The binder covers a surface built mostly from β-strands on a DUF1830 domain-containing protein from Microcoleaceae. Nonpolar side chains lie among charged and polar ones, with loops along the edges. All structures and binding effects described here are computed, not measured.

Target sequence: MNSLVTDSCCQVFCGYANTTSAVQIIRIVNIPNWYFEKVIFPGQRLLFEANLDAELDVYTSRFGQPVLVKQIPVVYLQVEQGSDSISGTSTKVMSN

Starting binder sequence: PPPERELSPEEFKRRMSEGAWDAMKEYLREYLGVDVEKWSKKRLKEAMKKILPQLEDFFEEFLAGEEE

Co-folded model of the target and the binder:
Amino acid sequence: MNSLVTDSCCQVFCGYANTTSAVQIIRIVNIPNWYFEKVIFPGQRLLFEANLDAELDVYTSRFGQPVLVKQIPVVYLQVEQGSDSISGTSTKVMSN
Amino acid sequence: PPPERELSPEEFKRRMSEGAWDAMKEYLREYLGVDVEKWSKKRLKEAMKKILPQLEDFFEEFLAGEEE
């Protein structure tokens, strides 16, 4: 039996934060034979592993209806372990 | 085939309701720093309503009748 050829070479650690005031469902449904779904409360953040090709679908409720508010390729959600890794702040806090 | 990418309102409500309990436990575990695994559904809801009072309508819409 092929014990494991899908090791972490195609997997990335991802982080998502619900920065809205509404409850969301986030889902990944574009990866064959793999399904991910989580409910995320306002201010909650989640860490998960996903295939590089995954897209995170974010839904909220509008008047009882599901609304897809965004789709995010997980490559944009990759995390580097530091919870507030501000690599972008290499922009030198205020143009020093 | 993308039929699973779309959710009917009924399916959405069911998934939101079912997933919310685990999400509340994770939220409270992180927010309070304590193990809430043995908390009742009523206790989880009451704690969440105090922390996120703006979600009262959510709890009434998706979680009503779960423990009363």
């Amino acid at each position: 039996m092929n014990s494991l050829v899908t090791d972490s070479c195609c997997q990335v650690f991802c982080g998502y934060a619900n920065t809205t005031s509404a409850v969301q469902i986030i889902r990944i449904v574009n990866i064959p034979n793999w399904y991910f779904e989580k409910v995320i409360f306002p201010g909650q953040r989640l860490l998960f592993e996903a295939n590089l090709d995954a897209e995170l679908d974010v839904y909220t409720s509008r008047f009882g209806q599901p609304v897809l508010v965004k789709q995010i390729p997980v490559v944009y959600l990759q995390v580097e372990q530091g919870s507030d890794s501000i690599s972008g702040t290499s922009t030198k806090v205020m143009s020093n | 085939p993308p039929p699973e990418r779309e959710l009917s309102p009924e399916e959405f409500k069911r998934r939101m309701s079912e997933g919310a309990w685990d999400a509340m436990k994770e939220y409270l575990r992180e927010y309070l720093g304590v193990d809430v695994e043995k908390w009742s559904k009523k206790r989880l809801k009451e704690a969440m309503k105090k922390i996120l009072p703006q979600l009262e309508d959510f709890f009434e819409e998706f979680l009503a009748g779960e423990e009363e």

The binder has three helices, and the first supplies most of the initial contacts. Each round edits the incumbent, the best design so far.

## Round 1

E30Q/L55F/F59L alters Glu30, which forms a salt bridge with target Arg45, along with Leu55 and Phe59. Both of these pack against target Phe41, and Leu55 also meets target Val23 and Pro42. The combination is likely a wash for predicted binding and is not kept. Gln30 hydrogen-bonds to the target's Arg45 backbone, Phe55 retains only target Phe41, and Leu59 has no steady contact. A new hydrogen bond from binder Glu61 to target Ser61 may help offset the losses.

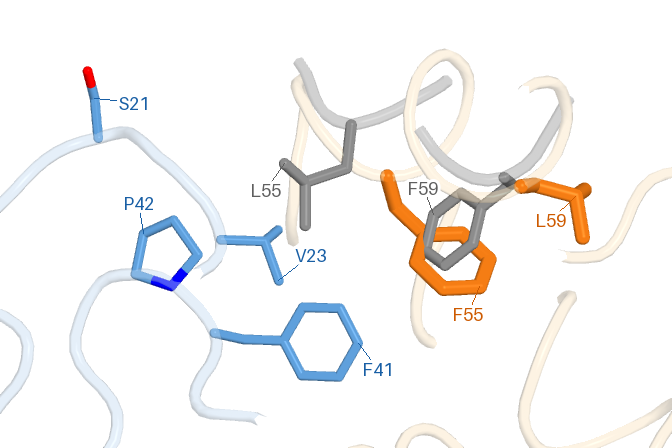
L55F/F59L beside target Val23, Phe41 and Pro42, with old side chains in gray, new ones in orange and target residues in blue. Dashes in these pictures mark polar contacts in a single prediction; the discussion ignores those that don't recur across predictions.

## Round 2

P1S/P9A replaces Pro1, which has no steady target contact, and Pro9, which rests on target Gln65 and Pro66 from the first helix. Given these edits, the model expects improved binding, and the variant becomes the incumbent. Ser1 stays free and Ala9 only grazes the target, so the contacts do not explain the gain.

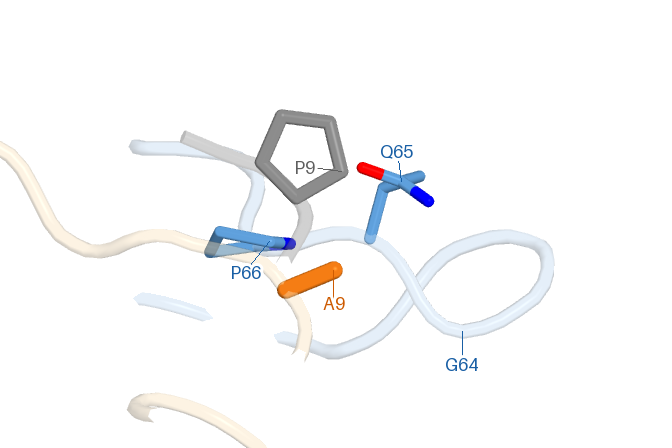
P9A beside target Gly64, Gln65 and Pro66.

## Round 3

S1L/E26Q changes the free terminal serine and Glu26, which pairs with target Lys38. The prediction is a loss for binding, and the incumbent stands. Leu1 finds no partner, while Gln26 merely brushes target Arg45 and its neighbours. Removing the salt bridge is a plausible cause, though untested alone.

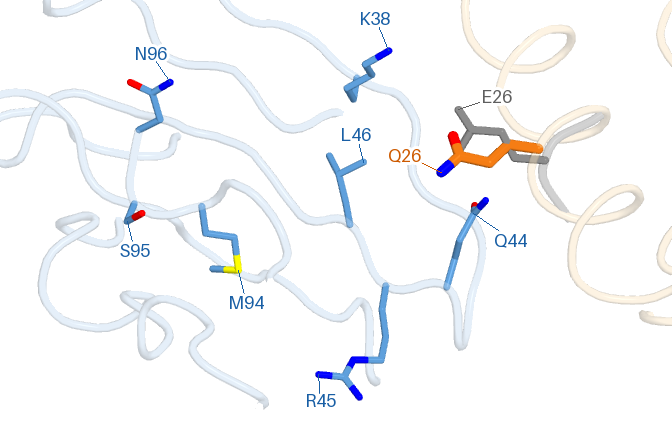
E26Q with target Lys38, Gln44, Arg45 and Leu46.

## Round 4

K45R replaces a second-helix lysine with no steady target contact. Its effect is to leave predicted binding about as it was, and it is not kept. Arg45 of the binder preserves the charge and likewise stays off the interface.

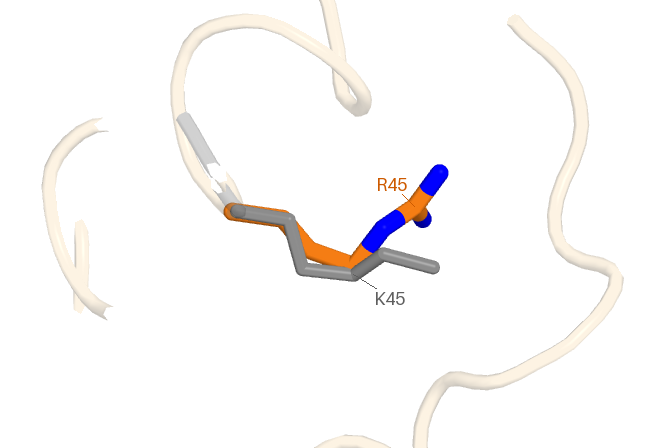
K45R, with no target residue near enough to be drawn.

## Round 5

A9N/F12V/E30Q changes the lightly touching Ala9, the now unpaired Glu30, and Phe12, which spans target Ile25, Thr60, Ser61, Gln65 and Pro66. The set is likely a setback for predicted binding and is dropped. Asn9 meets target Val67, Val12 moves to target Tyr59, Ser61 and Val67, and Gln30 skims target Arg45. Valine may be too short here, and its β-branching is poorly suited to a helix.

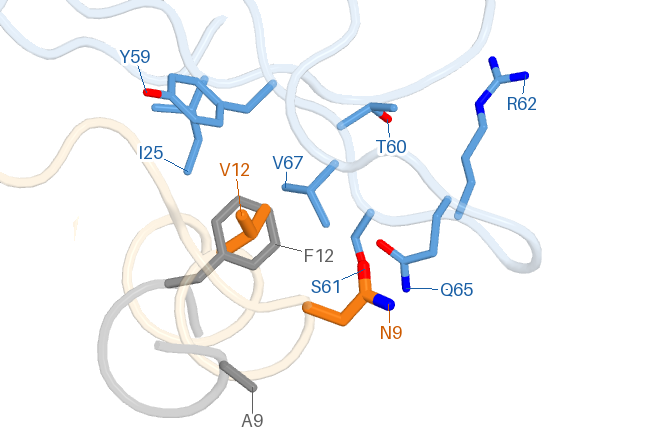
F12V/A9N with target Ile25, Tyr59, Ser61, Gln65 and Val67.

## Round 6

F12L alone replaces the ring lying across target Ile25 and Pro66. Given this edit, the model expects essentially unaltered binding, and the incumbent stays. Leu12 keeps both partners and reaches target Arg27 and Tyr59. Binder Lys13 gains a hydrogen bond to the target's Gly64 backbone, but binder Met16 leaves target Val39. Such exchanges may cancel out.

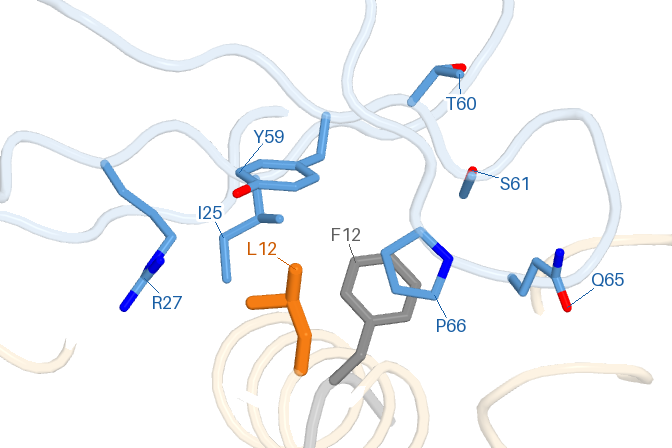
F12L with target Ile25, Arg27, Tyr59 and Pro66.

## Round 7

A9S/E30D alters Ala9, at the fringe of target Gly64 to Pro66, and the unpaired Glu30. The pair is predicted to make little difference and is not kept. Ser9 hydrogen-bonds to target Gln65, and Asp30 has no steady partner. A bond at the interface edge may gain little over bonding to water.

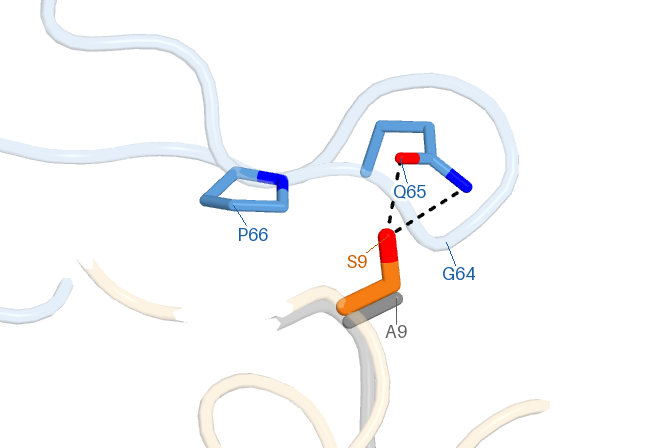
A9S beside target Gly64, Gln65 and Pro66.

## Round 8

R15K/M16F changes Arg15, which bonds to target Tyr35 and Glu37, and Met16, which packs on target Val23, Ile25 and Val39. The edits reduce predicted binding and are discarded. Lys15 keeps the Glu37 salt bridge but loses the Tyr35 hydrogen bond. Phe16 adds target Gln24 and Ser61, yet its rigid ring may fit less well than flexible methionine.

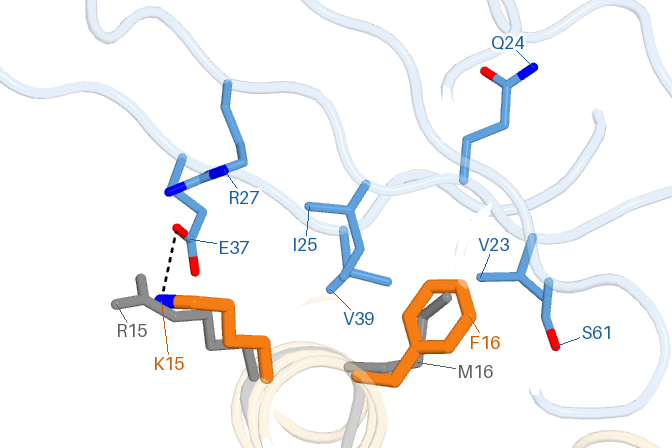
M16F/R15K with target Val23, Ile25, Arg27, Glu37 and Val39.

## Round 9

M16K/E26K/Y27L replaces Met16 on the target's nonpolar patch, Glu26 opposite target Lys38, and Tyr27 against target Phe41 and Gln44. The set is likely a major setback for predicted binding and is dropped. The model cannot place this binder reliably, so its contacts are unknown. A charge on the nonpolar patch, repulsion from target Lys38 and the lost ring could all contribute.

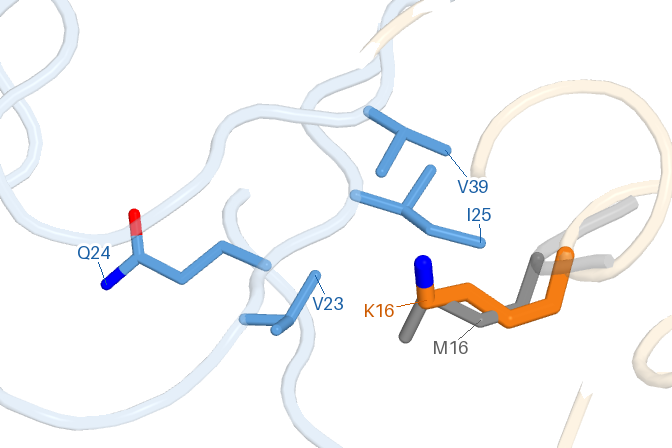
M16K, overlaid on the incumbent's pose, with target Val23, Gln24, Ile25 and Val39.

## Round 10

M16V/A23H/E26M changes Met16 and Glu26 again, plus Ala23, which sits on target Val39 and Phe41 and hydrogen-bonds to target Gln44 through the backbone. Given these edits, the model expects greatly diminished binding, and the incumbent stands. The pose shifts, Val16 and His23 both miss target Val39, and Met26 has no steady partner. Histidine may crowd a close approach, while valine may lack the reach of methionine.

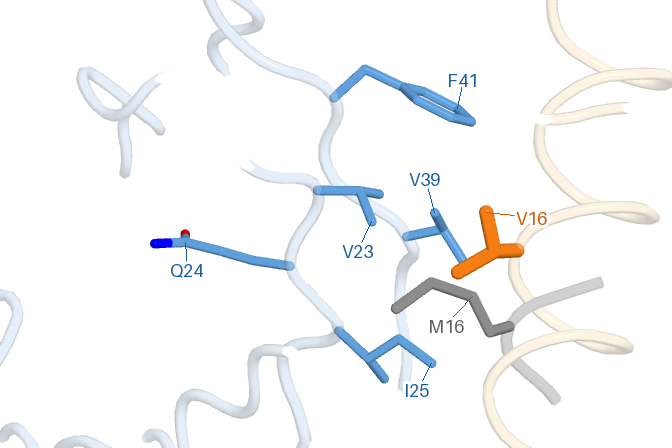
M16V with target Val23, Ile25, Val39 and Phe41.

## Round 11

F12L/G19L/D22E changes Phe12 over target Ile25 and Pro66, Gly19 just touching target Val39, and Asp22, which has no steady contact. The prediction is a gain for binding, and all three edits carry forward. In a shifted pose, Leu12 packs on target Arg27, Tyr59 and Pro66, Leu19 meets target Glu37, and Glu22 stays free. Binder Lys13 bonds to the target's Gly64 backbone, and binder Met16 leaves target Val23 and Val39 while gaining Tyr59.

F12L alone was neutral, so the gain appears to need at least one of its companions. Leucine at 19 adds packing surface, and both G19L and D22E should favor a helix.

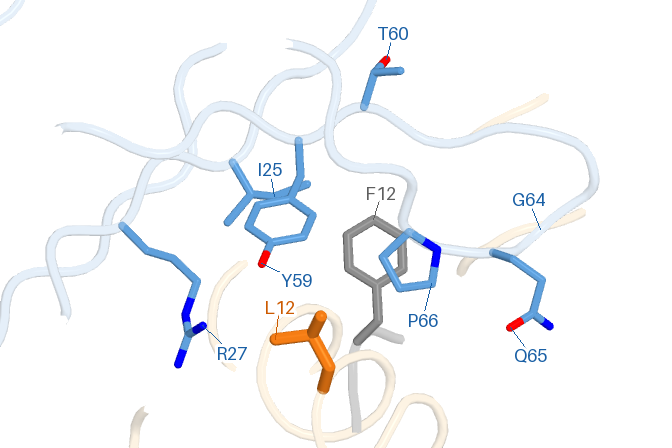
F12L with target Ile25, Arg27, Tyr59 and Pro66.

## Round 12

Y27V/E61Y/F62E alters Tyr27 on target Phe41 and Gln44, Glu61 near target Phe63, and Phe62 across target Ser61 and Gly64 to Pro66. Together they reduce predicted binding and are discarded. The pose moves, Val27 retains only target Gln44, and Tyr61 makes no steady contact. Glu62 hydrogen-bonds to target Ser61 but loses Gln65 and Pro66. That bond probably cannot replace the broad packing of the lost rings.

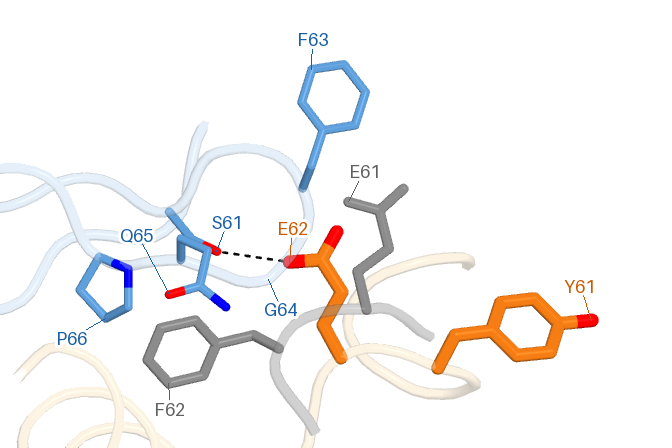
F62E/E61Y with target Ser61, Phe63, Gly64, Gln65 and Pro66.

## Round 13

R5I/A9V/R15K changes Arg5 on target Val29, the now free Ala9, and Arg15, paired with target Glu37. The set is likely a setback for predicted binding and is dropped. Ile5 loses its contact, Val9 grazes target Gln65 and Pro66, and Lys15 preserves the salt bridge. Arginine's longer reach may matter at either position.

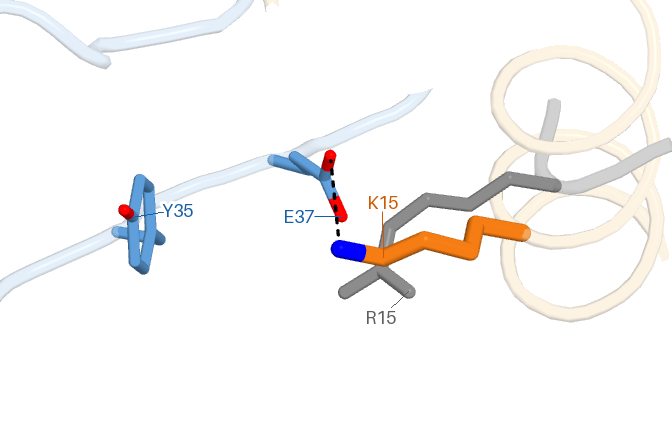
R15K with target Tyr35 and Glu37.

## Round 14

L12F/M16F replaces Leu12 and Met16, which share target Arg27, Tyr59 and Pro66. Given these edits, the model expects much weaker binding, and the incumbent stays. Both rings touch target Ile25, but neither packs on Arg27 or Tyr59, and binder Phe62 loses target Gln65 and Pro66. Two bulky rings a helical turn apart may prevent close seating.

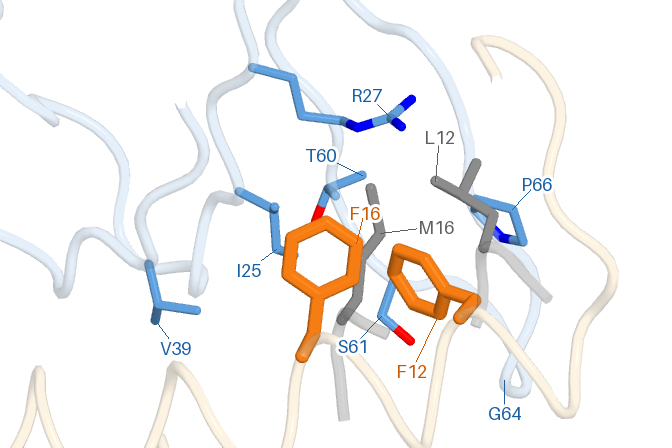
M16F/L12F with target Ile25, Arg27, Val39 and Pro66.

## Round 15

R5V/L12A/L19R alters Arg5 on target Val29, Leu12 on target Arg27, Tyr59 and Pro66, and Leu19 on target Glu37. The prediction is a large loss for binding, and nothing is kept. Arg19 forms a salt bridge and a backbone hydrogen bond with target Glu37, but Val5 and Ala12 lose steady contact, and binder Lys13 releases target Gly64 and Pro66. The lost packing probably outweighs the new bonds.

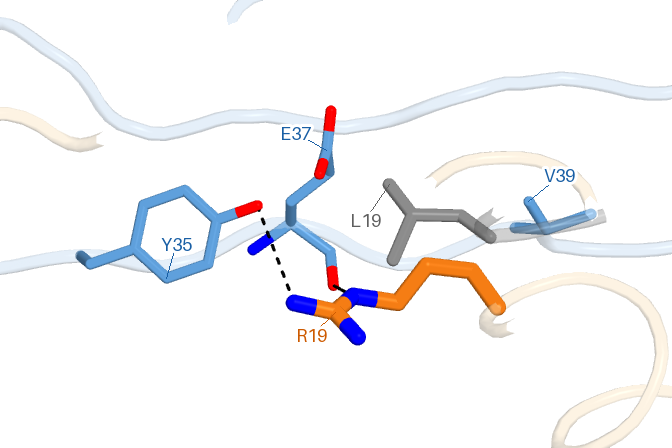
L19R with target Tyr35, Glu37 and Val39.

## Round 16

K13I/L19I replaces Lys13, which bonds to the target's Gly64 backbone and packs on Pro66, and Leu19, which rests on target Glu37. The pair sharply reduces predicted binding and is discarded. Ile13 keeps only target Pro66, while Ile19 spreads across target Glu37 to Val39. Binder Met16 leaves target Tyr59. The missing hydrogen bond and added β-branching in the helix are both plausible causes.

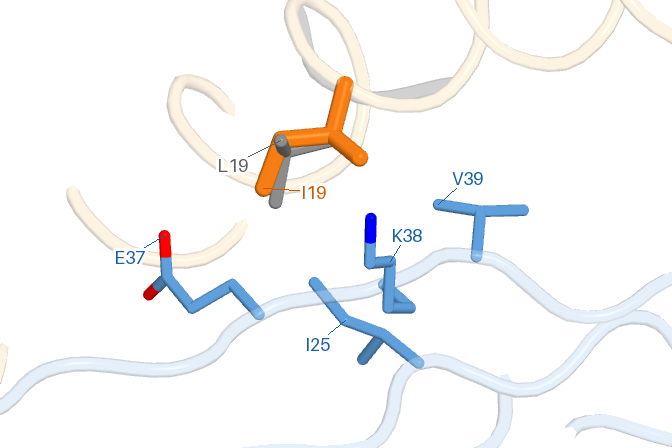
L19I with target Ile25, Glu37, Lys38 and Val39.

## Round 17

L55A shortens a loop residue that packs on target Ala22, Val23, Phe41 and Pro42. The edit is likely an improvement in predicted binding, and the variant becomes the incumbent. Ala55 only skims the target, while binder Phe59 regains target Phe41. Less bulk may let nearby residues settle in the current pose, although that same contact also returned in unfavorable variants and cannot be the whole explanation.

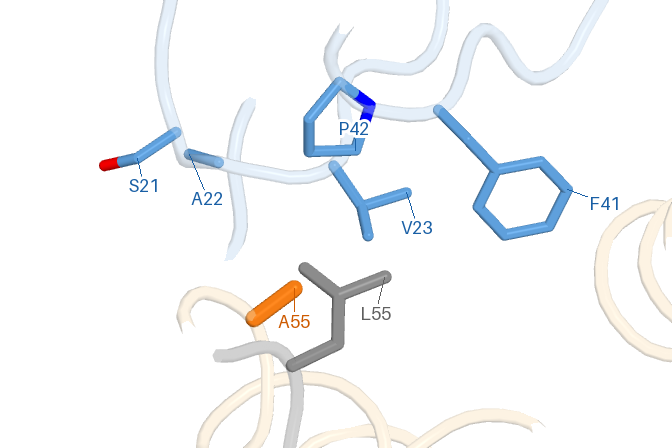
L55A with target Ser21, Ala22, Val23, Phe41 and Pro42.

## Round 18

M16D replaces the methionine lying across target Ile25, Arg27, Tyr59 and Pro66. Given this edit, the model expects greatly diminished binding, and the incumbent stands. Asp16 forms a salt bridge with target Arg27 but sits near the like-charged target Glu37 and loses Tyr59 and Pro66. The pose shifts, and the binder's N-terminal loop releases target Val29 and Tyr35. Repulsion and lost nonpolar packing probably outweigh the salt bridge.

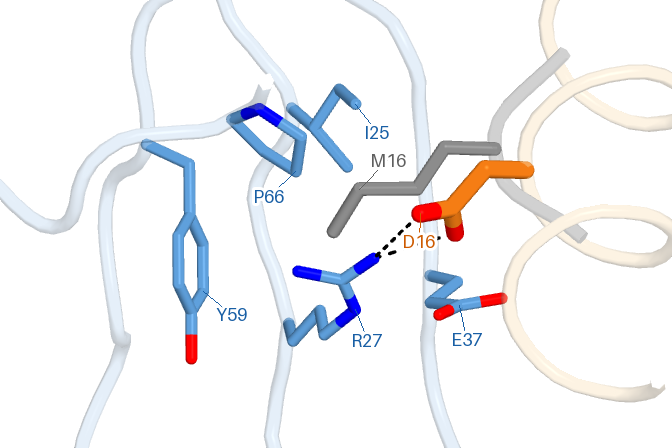
M16D with target Ile25, Arg27, Glu37, Tyr59 and Pro66.

## Round 19

E4I/L12I/M24A changes Glu4, hydrogen-bonded to target Tyr35, Leu12 on target Arg27, Tyr59 and Pro66, and Met24 on target Phe41. The prediction is a loss for binding, and the set is dropped. Ile4 gives up the hydrogen bond, Ile12 retains only target Pro66, and Ala24 scarcely reaches target Phe41. Each edit thins a contact, so any could contribute.

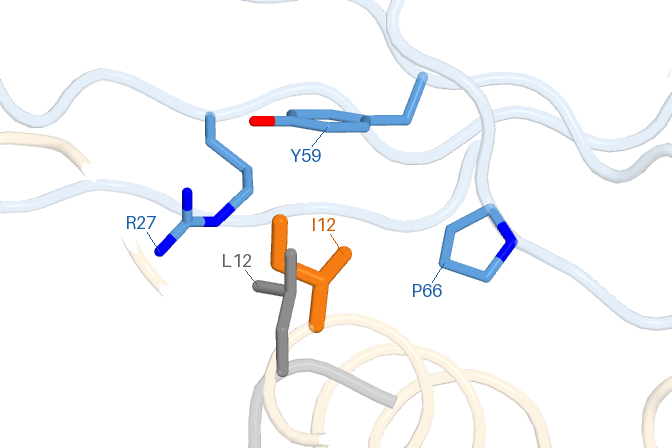
L12I with target Arg27, Tyr59 and Pro66.

## What the predictions favor

The best design comes from round 17 and carries P1S/P9A/F12L/G19L/D22E/L55A. It is predicted to bind far better than the starting design, with a confidently modelled interface.

Final binder sequence: SPPERELSAEELKRRMSELAWEAMKEYLREYLGVDVEKWSKKRLKEAMKKILPQAEDFFEEFLAGEEE

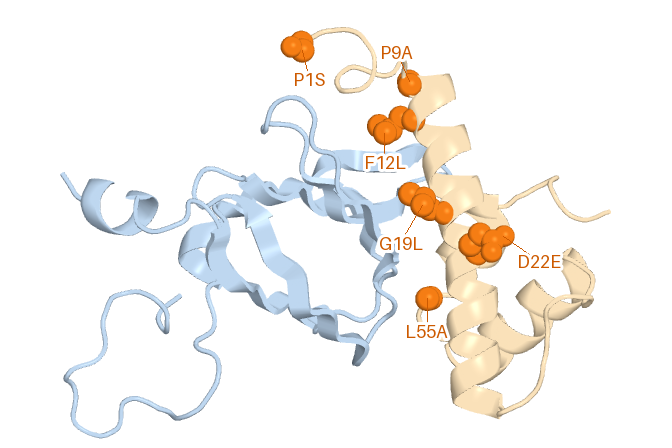
The final complex, with the target in pale blue, the binder in pale orange and side chains that differ from the start as orange spheres.

The predictions favor flexible nonpolar side chains over target Ile25, Arg27, Tyr59 and Pro66, supplied by binder Leu12 and Met16. Binder Phe62 covers the adjoining target Ser61 and Gly64 to Pro66. Target Phe41 anchors another cluster, comprising a small Ala23 and the larger Met24, Tyr27, Met48, Leu52 and Phe59 of the binder. Nearby, binder position 55 fares better with alanine than leucine.

Around these patches, the favored design pairs binder Glu4 with target Tyr35, binder Lys13 with the target's Gly64 backbone, and binder Arg15 and Leu19 with target Glu37. Most evidence for individual positions comes from combined edits and remains tentative.

The clearest thing to avoid is aspartate at binder position 16, where every other replacement tried also belongs to a variant with weaker predicted binding. The predictions further discourage short or β-branched residues at binder position 12, rings at both 12 and 16, and giving up nonpolar packing for a new hydrogen bond or salt bridge.